A methionine near the end of a helix, flanked by small nonpolar side chains and an adjoining loop, marks this site on the bacterial alkaline shock protein 23. The binder is a nanobody, numbered sequentially along its chain rather than by an antibody scheme.

Target sequence: MAKENLGNVKIEHEVLAAIAAAAAGKVSGVSRIIPGFVGGLAELFGRSAPQHSVKVTVREECLFFELAVEVLYGKDVPQLAWEVQKAVKEAVEAMTGMRVAKVDVEVRGLKVVPEKA

Starting nanobody: QVQLVESGGGPVEAGGSLRLSCAASGRTASDYDMAWFRQAPGKEREFLSVLFALIGLASIADSVKGRFTMSRDPAKITVYLQMNGLKPEDTAVYYCAAGKGPGFRRAFLPSAYDDWGQGTQVTVSS

Modelled complex:
């Protein structure tokens, strides 16, 4: 696993991805995080975890995230995507002190929930 | 904001074990990061462990790694500090603390935590 140094603190990319997934999942209107290519590879070998649903790239001490979400029907999709971007950026920067340069969010589905979101 | 109640302290012989508990209550208590500190007489509070609420992971101070573990009961807003192999130098008042978002870099600082329990005494005899 790739690790990033914060002076005397090393942070694995899986931890960065887990923070992003947890933050995205807490946004009202997000029903789930859809597995990406990393999650797809892990599922082929029998492993699936939230940190494998988020792609993390590090360039010049900045973090780049990619994730896909399923959202509840009736939500303003562009606004919800922005809320996911904000939640991920804020959580990762608060937890790690590392700068988040970009969060790419793809909305891949809508879910109808009969009673509750 | 968050009310914290520690329990499980007391006297114990060297080499023994204790499990400390900290029950948290109050609105949104489950969103708080929870930490254990201790303070021996004449010393500053020493960071022992933190559990980050967002990701459910614990970090343990190197000085007690391998002997102390922190865990959480997800059904209750309660965290535990399991202390094994206790030594006389572990004698201290143990505090539970709660804070919002100290992050990895500030989690060891007492100033990162807004709410504190009253502490529970652990006394390890030789």
């Amino acid at each position: 696993m790739a690790k990033e140094n914060l002076g005397n603190v090393k942070i694995e990319h899986e931890v960065l991805a887990a923070i992003a997934a947890a933050a995205a999942g807490k946004v009202s209107g997000v029903s789930r995080i859809i597995p990406g290519f990393v999650g797809g590879l892990a599922e082929l070998f029998g492993r699936s975890a939230p940190q494998h649903s988020v792609k993390v790239t590090v360039r010049e001490e900045c973090l780049f995230f990619e994730l896909a979400v399923e959202v509840l029907y009736g939500k303003d999709v562009p606004q919800l995507a922005w809320e996911v971007q904000k939640a991920v950026k804020e959580a990762v920067e608060a937890m790690t002190g590392m700068r988040v340069a970009k969060v790419d969010v793809e909305v891949r589905g809508l879910k109808v929930v009969p009673e509750k979101a | 904001q968050v009310q914290l109640v520690e329990s499980g302290g007391g006297p114990v012989e060297a080499g023994g074990s204790l499990r400390l508990s900290c029950a948290a209550s109050g609105r949104t208590a489950s969103d708080y990061d929870m930490a254990w500190f201790r303070q021996a007489p004449g010393k500053e509070r020493e960071f022992l462990s933190v559990l980050f609420a967002l990701i459910g992971l614990a970090s343990i101070a190197d000085s007690v790694k391998g002997r102390f573990t922190m865990s959480r009961d997800p059904a209750k807003i309660t965290v535990y500090l399991q202390m094994n192999g206790l030594k006389p130098e572990d004698t201290a008042v143990y505090y539970c603390a709660a804070g919002k978002g100290p992050g990895f870099r500030r989690a060891f600082l007492p100033s990162a935590y807004d709410d504190w329990g009253q502490g529970t005494q652990v006394t390890v005899s030789s």

All structures and outcomes here are computed, with each effect resting on how a predicted interface is rated and none on measurement.

At the start, the binder's CDR2 lies against the target's helices: Phe52 meets that methionine, Met95, while Leu54 and Ile55 cover Ala18, Ile19, Ala22 and Lys26. CDR3 contributes Phe104 and Arg105, and Asp31 in CDR1 forms a salt bridge with the target's Lys26. Each variant is compared with the reference, the best design up to that point. Replacements are always in the binder, and the residues they contact belong to the target.

## Variant 1: positions 103 and 104

This variant puts tyrosine in place of both Gly103 and Phe104. The glycine only grazes Ala94 and Met95. The phenylalanine rests against Ile11, Val15, Ile19, Met95 and Thr96, and shares a backbone hydrogen bond with Met95.

The pair is expected to hurt badly. No reliable pose emerges, so new contacts cannot be read. A large ring at 103 may crowd the helix end, but the two effects are not separable.

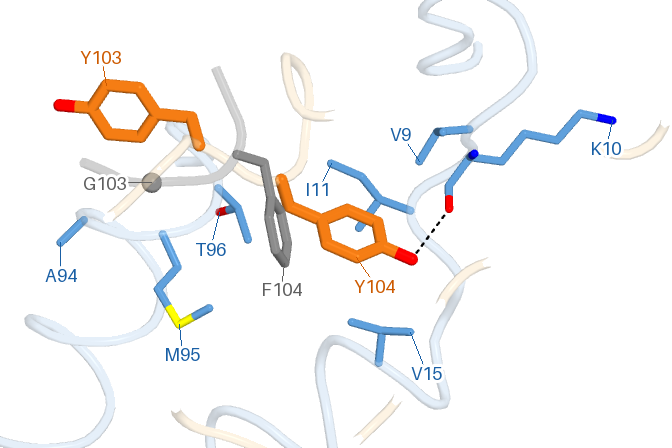
Tyrosines in place of Gly103 and Phe104 near the target's Ile11, Val15 and Met95, with old side chains gray, new ones orange and target residues blue. In every panel, a dashed line is a polar contact in that particular model; the discussion ignores those that don't recur across predictions.

## Variant 2: positions 103, 104 and 108

Serine goes in place of Gly103, tyrosine in place of Phe104 and glycine in place of Phe108. The first two old residues lie by Met95, while Phe108 has no consistent contact with the target.

The result is a poorer predicted binder, with an uncertain placement. Removing one glycine and adding another could alter how CDR3 bends, though no contacts are available to show it.

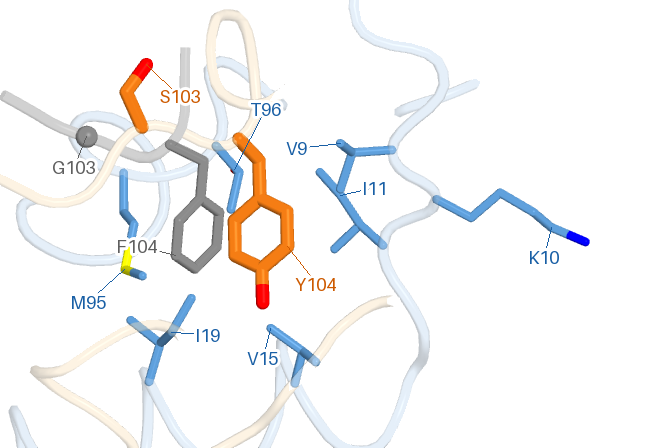
Tyrosine in place of Phe104 and serine in place of Gly103, with the target's Ile11, Val15, Ile19 and Met95.

## Variant 3: positions 55, 103 and 105

The replacements are valine in place of Ile55, aspartate in place of Gly103 and asparagine in place of Arg105. Ile55 sits on Ala18 and Ile19, Gly103 brushes the helix end, and Arg105 leans on Leu6.

The calculation strongly disfavors the set and settles on no pose. Valine offers less nonpolar surface, and aspartate may be repelled by the carbonyl oxygens that end a helix; either could contribute.

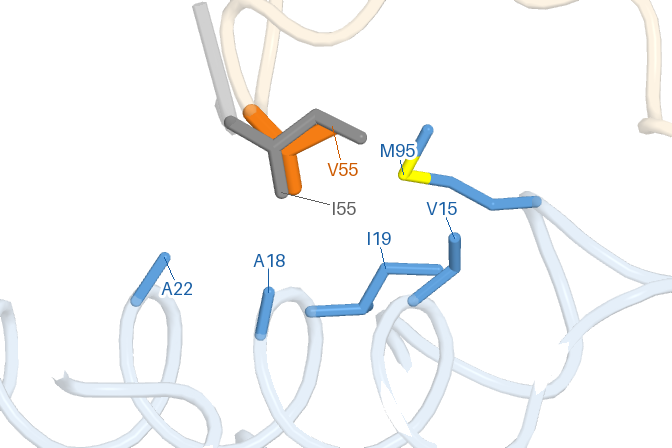
Valine in place of Ile55, with the target's Ala18, Ile19 and Ala22.

## Variant 4: positions 102 and 104

Here leucine stands in place of Pro102, which makes no lasting contact, and tyrosine in place of Phe104, which covers the nonpolar patch from Ile11 to Met95.

The modelled interaction gets stronger, and both replacements enter the reference. Leu102 just reaches Met95. Tyr104 keeps Ile11, Val15, Met95 and the backbone hydrogen bond, but no longer lies against Ile19 or Thr96. Since Tyr104 also appears in variants 1 and 2, its neighbors evidently matter. Removing proline may let the loop settle differently, but neither replacement can be credited alone.

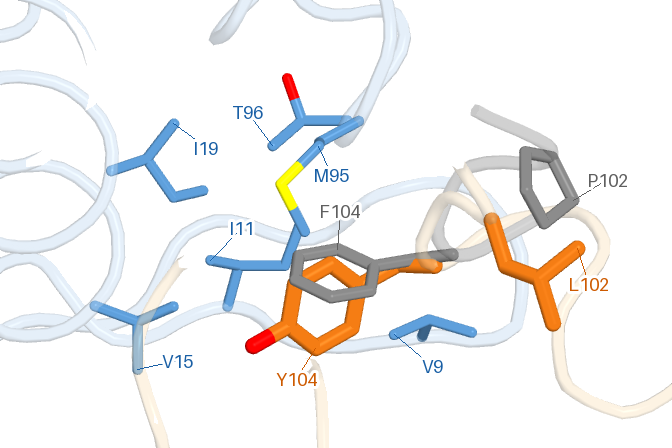
Tyrosine in place of Phe104 and leucine in place of Pro102, with the target's Ile11, Val15 and Met95.

## Variant 5: positions 104 and 105

Histidine is tried in place of Tyr104, the ring on Ile11, Val15 and Met95, together with lysine in place of Arg105, which touches Leu6.

This is computed to be very unfavorable, and no dependable complex forms in the model. Histidine's smaller, more polar ring probably suits the patch less well. Lysine keeps the charge, so charge at 105 is not enough to preserve the pose.

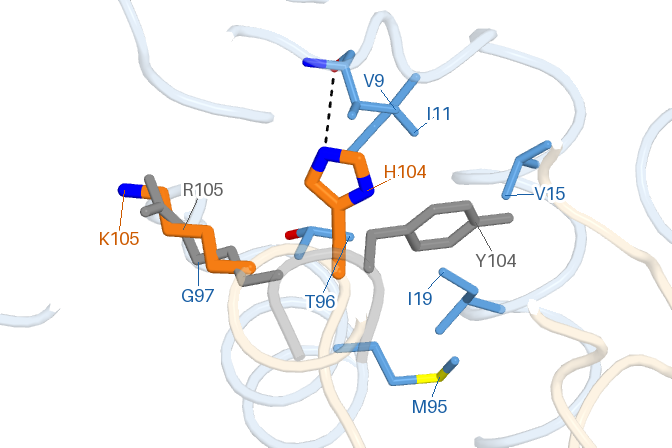
Histidine in place of Tyr104 and lysine in place of Arg105, with the target's Ile11, Val15, Met95 and Thr96.

## Variant 6: positions 52, 103 and 105

This variant has leucine in place of Phe52, serine in place of Gly103 and methionine in place of Arg105. Phe52 presses on Met95, Gly103 skims it, and Arg105 meets Leu6.

It is a much poorer predicted binder, without a credible pose. Branched leucine may fit Met95 awkwardly, and methionine lacks arginine's charge and hydrogen-bond donors, but the cause remains open.

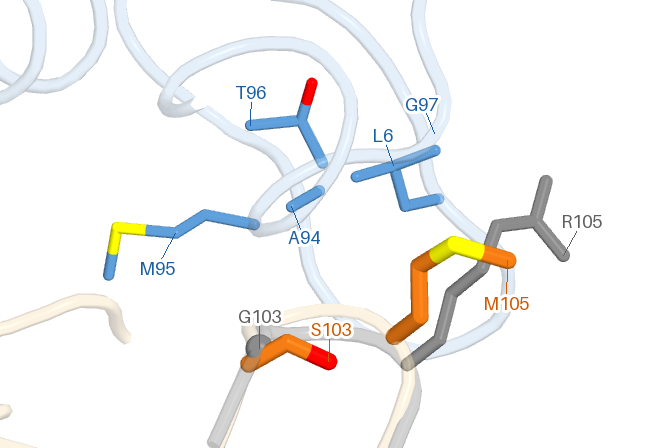
Methionine in place of Arg105 and serine in place of Gly103, with the target's Leu6, Ala94 and Met95.

## Variant 7: positions 52 and 104

Leucine in place of Phe52 now comes with asparagine in place of Tyr104. Both old rings contact Met95, and the tyrosine also covers Ile11 and Val15.

The modelled interaction gets far weaker and the placement becomes unreliable. Losing both rings plausibly strips much of the nonpolar cover from Met95, which a short amide cannot restore.

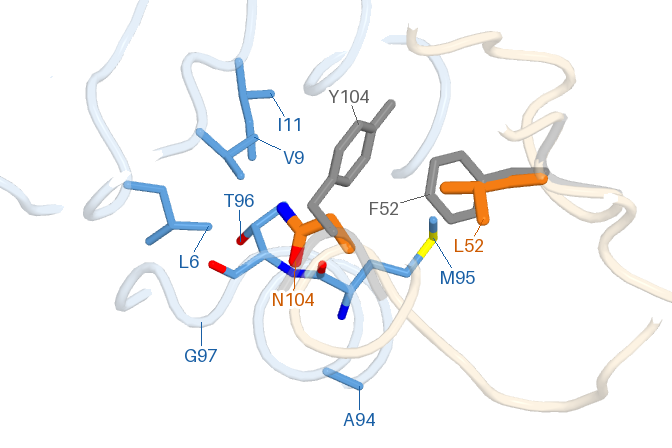
Asparagine in place of Tyr104 and leucine in place of Phe52, laid onto the earlier design's pose near the target's Ile11 and Met95.

## Variant 8: positions 103, 105 and 108

Glutamine goes in place of Gly103, proline in place of Arg105 and isoleucine in place of Phe108. The glycine is at the edge of Ala94 and Met95, the arginine is on Leu6, and the phenylalanine has no regular partner.

These replacements are expected to hurt considerably, and they leave no trustworthy pose. Proline restricts the backbone and removes its amide hydrogen, which may distort CDR3 right beside Tyr104.

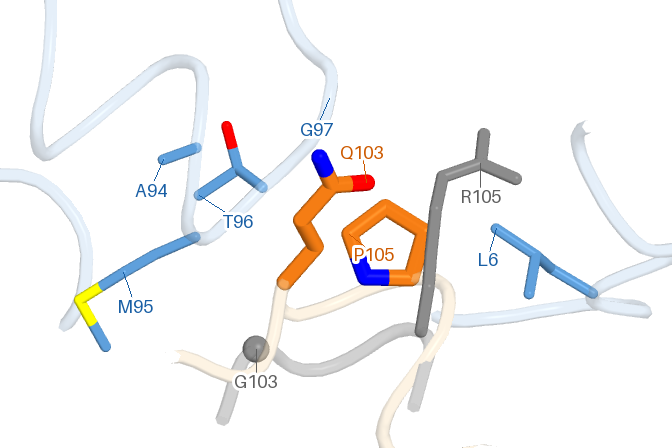
Proline in place of Arg105 and glutamine in place of Gly103, with the target's Leu6, Met95 and Thr96.

## Variant 9: positions 52, 103 and 108

The variant carries methionine in place of Phe52, serine in place of Gly103 and glycine in place of Phe108. Of the old residues, Phe52 lies on Met95, Gly103 barely reaches Ala94 and Met95, and Phe108 holds no steady contact.

The calculation favors this combination, which becomes the reference. Met52 and Ser103 both rest on Met95, and Gly108 makes a backbone hydrogen bond with Gly7. Elsewhere, the binder's Phe47 gains Val9, Leu54 gains Met95 and Leu57 gains Glu14.

Glycine may let CDR3 lie along the target's loop while flexible methionine adapts to Met95. Yet Ser103 and Gly108 are also in variant 2, which lacks Met52 and Leu102, so any benefit seems to depend on context.

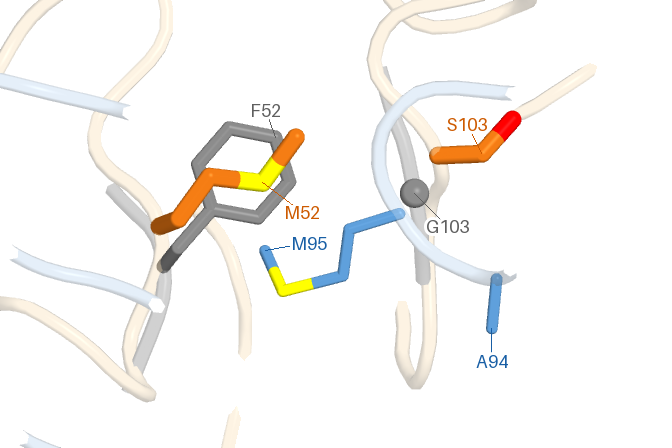
Serine in place of Gly103 and methionine in place of Phe52, with the target's Ala94 and Met95.

## Variant 10: positions 54 and 108

Valine is put in place of Leu54, which spans Ala22, Lys26 and Met95, and lysine in place of Gly108, whose backbone bonds to Gly7.

A far poorer predicted binder results, with no settled pose. Valine may be too short to bridge the helices, and lysine may not allow the backbone shape that glycine adopts.

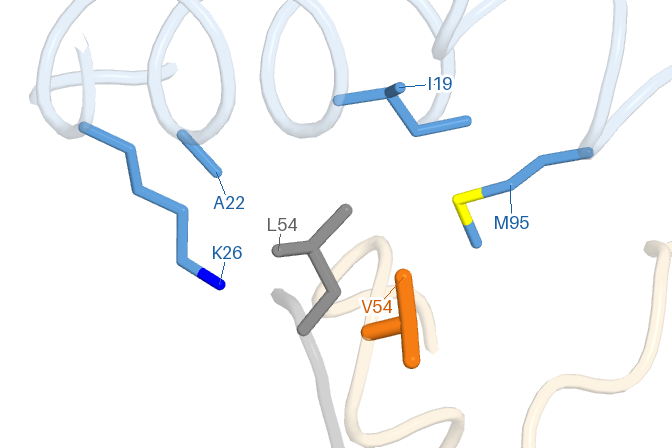
Valine in place of Leu54, laid onto the earlier design's pose near the target's Ala22, Lys26 and Met95.

## Variant 11: positions 105 and 109

This pair is glutamine in place of Arg105 and valine in place of Leu109. In the current reference, Arg105 has a backbone hydrogen bond with Asn8 and lies against Thr96 and Gly97. Leu109 rests on Leu6 and Gly7.

The change is computed to be unfavorable. Gln105 keeps only Thr96, and Val109 has no stable contact. Also lost are the salt bridge from the binder's Lys65 to Glu12 and the backbone bonds from Tyr104 to Val9 and from Ala107 to Gly7. The shorter side chains seem to loosen the whole pairing with the target's loop.

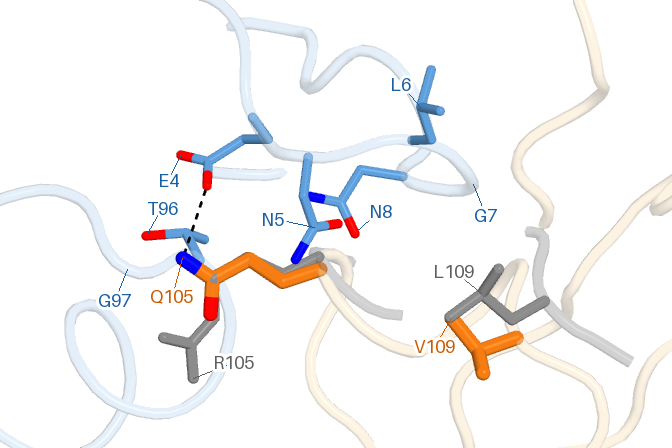
Glutamine in place of Arg105 and valine in place of Leu109, with the target's Leu6, Gly7, Asn8 and Thr96.

## Variant 12: positions 56 and 101

Aspartate goes in place of Gly56 in CDR2, and lysine in place of Gly101 in CDR3. Neither glycine touches the target consistently.

The pair is expected to help and is carried into the reference. Neither new side chain finds a steady partner, although the binder's Leu54 now reaches Ile19. Replacing glycines might steady the loops, but the contacts do little to explain the gain.

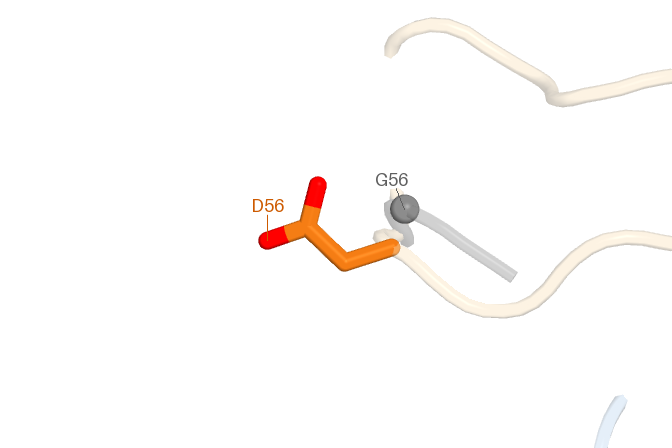
Aspartate in place of Gly56, with no target residue close enough to be drawn.

## Variant 13: positions 57 and 102

The replacements are proline in place of Leu57, which lies on Glu14 and Val15, and tyrosine in place of Leu102, which lightly touches Met95.

The calculation disfavors them heavily and gives no convincing pose. Proline could both lose leucine's reach and bend CDR2, and the larger ring at 102 may add crowding.

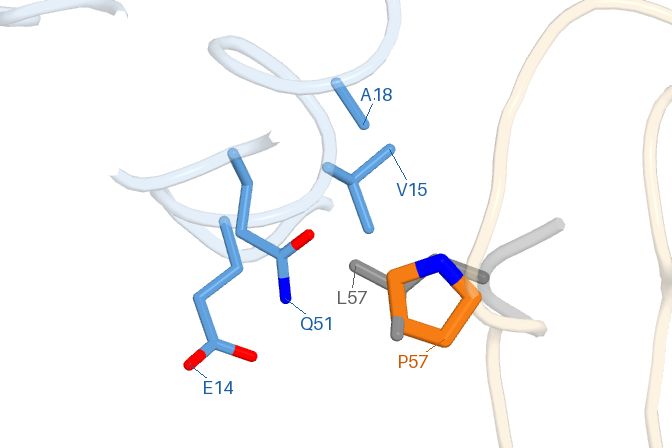
Proline in place of Leu57, laid onto the earlier design's pose near the target's Glu14 and Val15.

## Variant 14: positions 59 and 104

Threonine stands in place of Ser59, and lysine in place of Tyr104. The serine grazes Val9, Lys10 and Val15. The tyrosine now covers Val9, Ile11, Val15 and Met95, with backbone hydrogen bonds to Val9 and Met95.

The modelled interaction weakens sharply, leaving the pose in doubt. A charge in this nonpolar patch is the likelier cause, though threonine is not tested separately.

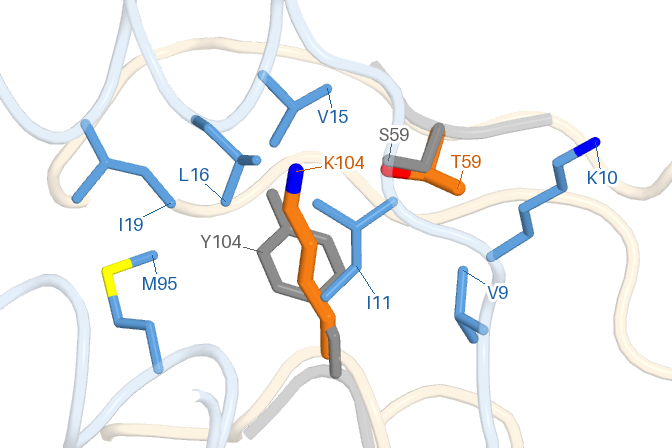
Lysine in place of Tyr104 and threonine in place of Ser59, laid onto the earlier design's pose near the target's Val9, Ile11, Val15 and Met95.

## Variant 15: positions 54, 102 and 105

Proline goes in place of both Leu54 and Leu102, with leucine in place of Arg105. Leu54 contacts Ile19, Ala22, Lys26 and Met95, while Leu102 skims Met95. Arg105 lies along Thr96 and Gly97 and hydrogen-bonds to the backbones of Asn8 and Thr96.

The set is computed to be highly unfavorable, with no reliable placement. Proline at 102 merely restores the starting residue, so suspicion falls more on the lost reach at 54 and the lost polar group at 105.

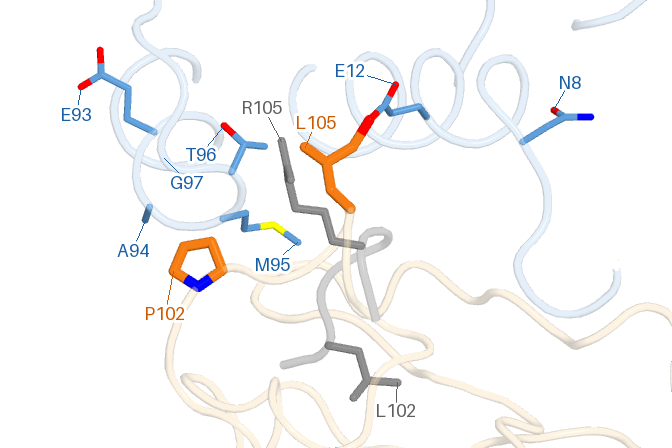
Leucine in place of Arg105 and proline in place of Leu102, with the target's Asn8, Met95, Thr96 and Gly97.

## Variant 16: positions 57 and 104

This variant has glycine in place of Leu57, the contact for Glu14 and Val15, and aspartate in place of Tyr104, which sits between Val9 and Met95.

Predicted binding is far poorer, and no firm pose is found. Both replacements take cover from Val15, and burying a carboxylate there would probably be costly.

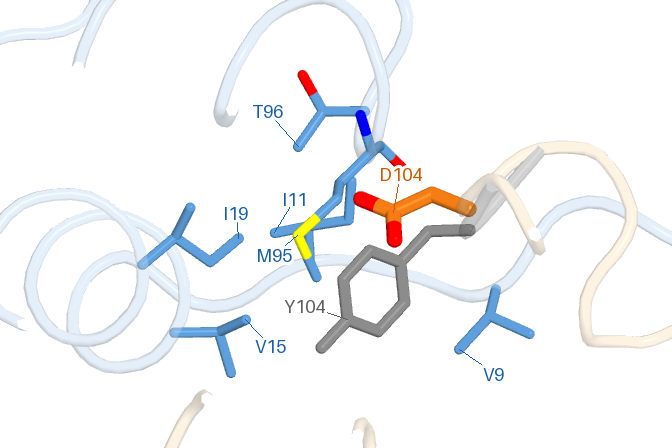
Aspartate in place of Tyr104, laid onto the earlier design's pose near the target's Val9, Ile11, Val15 and Met95.

## Variant 17: positions 104 and 105

Proline is tried in place of Tyr104, with lysine in place of Arg105. The old residues link the target's loop, at Asn8 and Val9, to the helix end at Met95 and Thr96.

The pair is expected to hurt greatly, and the model cannot place the binder with confidence. Proline has neither an aromatic ring nor a backbone hydrogen to donate, and lysine may not reproduce arginine's bond to Thr96.

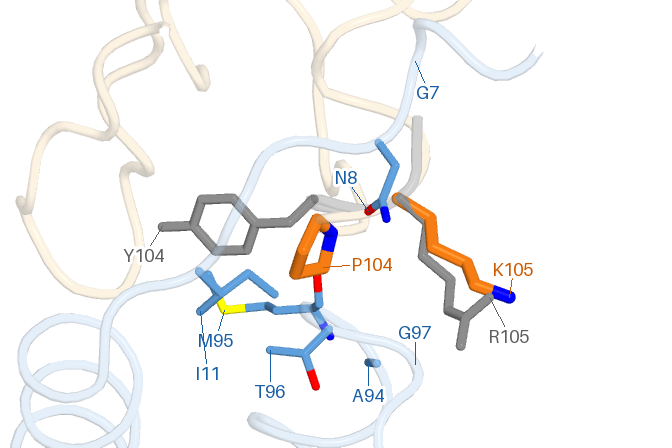
Proline in place of Tyr104 and lysine in place of Arg105, laid onto the earlier design's pose near the target's Asn8, Ile11, Met95 and Thr96.

## The resulting design

The best design is variant 12, which includes the replacements from variants 4 and 9. It differs from the start by Met52, Asp56, Lys101, Leu102, Ser103, Tyr104 and Gly108. It is a far better predicted binder, and its interface is modelled with confidence.

Final nanobody: QVQLVESGGGPVEAGGSLRLSCAASGRTASDYDMAWFRQAPGKEREFLSVLMALIDLASIADSVKGRFTMSRDPAKITVYLQMNGLKPEDTAVYYCAAGKKLSYRRAGLPSAYDDWGQGTQVTVSS

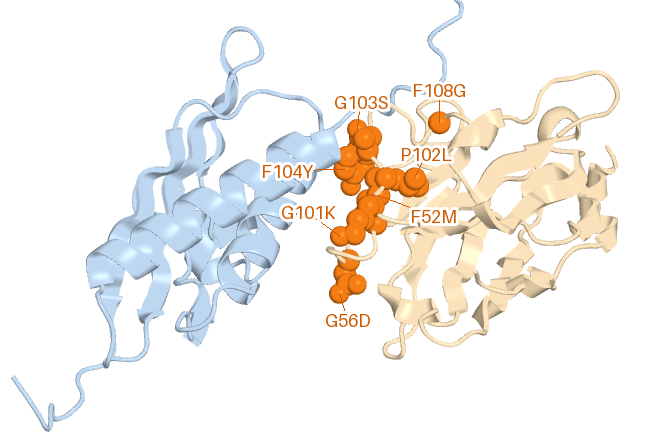
The whole final complex, with the target pale blue, the binder pale orange and side chains that differ from the start as orange spheres.

## What the target wants

The predictions favor nonpolar cover over the target's Met95 and the neighboring Ile11, Val15 and Ile19. An aromatic ring at binder position 104 appears central, supported by Met52 and by full-length aliphatic side chains at 54, 55 and 57. In the framework, Phe47 covers the target's Val9 and Lys65 pairs with its Glu12.

They also favor backbone pairing with the target's loop: Tyr104 with Val9, Arg105 with Asn8, and Ala107 and Gly108 with Gly7, which Leu109 also rests against. At the helix end, a small serine at 103 and arginine at 105 hydrogen-bond to the backbones of the target's Met95 and Thr96.

The calculation disfavors every variant with histidine or a nonaromatic residue at 104, a replacement for Arg105, a large or charged residue at 103, leucine at 52, or a shorter side chain at 54, 55, 57 or 109. Proline at 54, 57, 104 or 105 also looks best avoided. Because no replacement is tested alone, these are preferences among combinations, and a residue disfavored in one setting can be favored with different neighbors.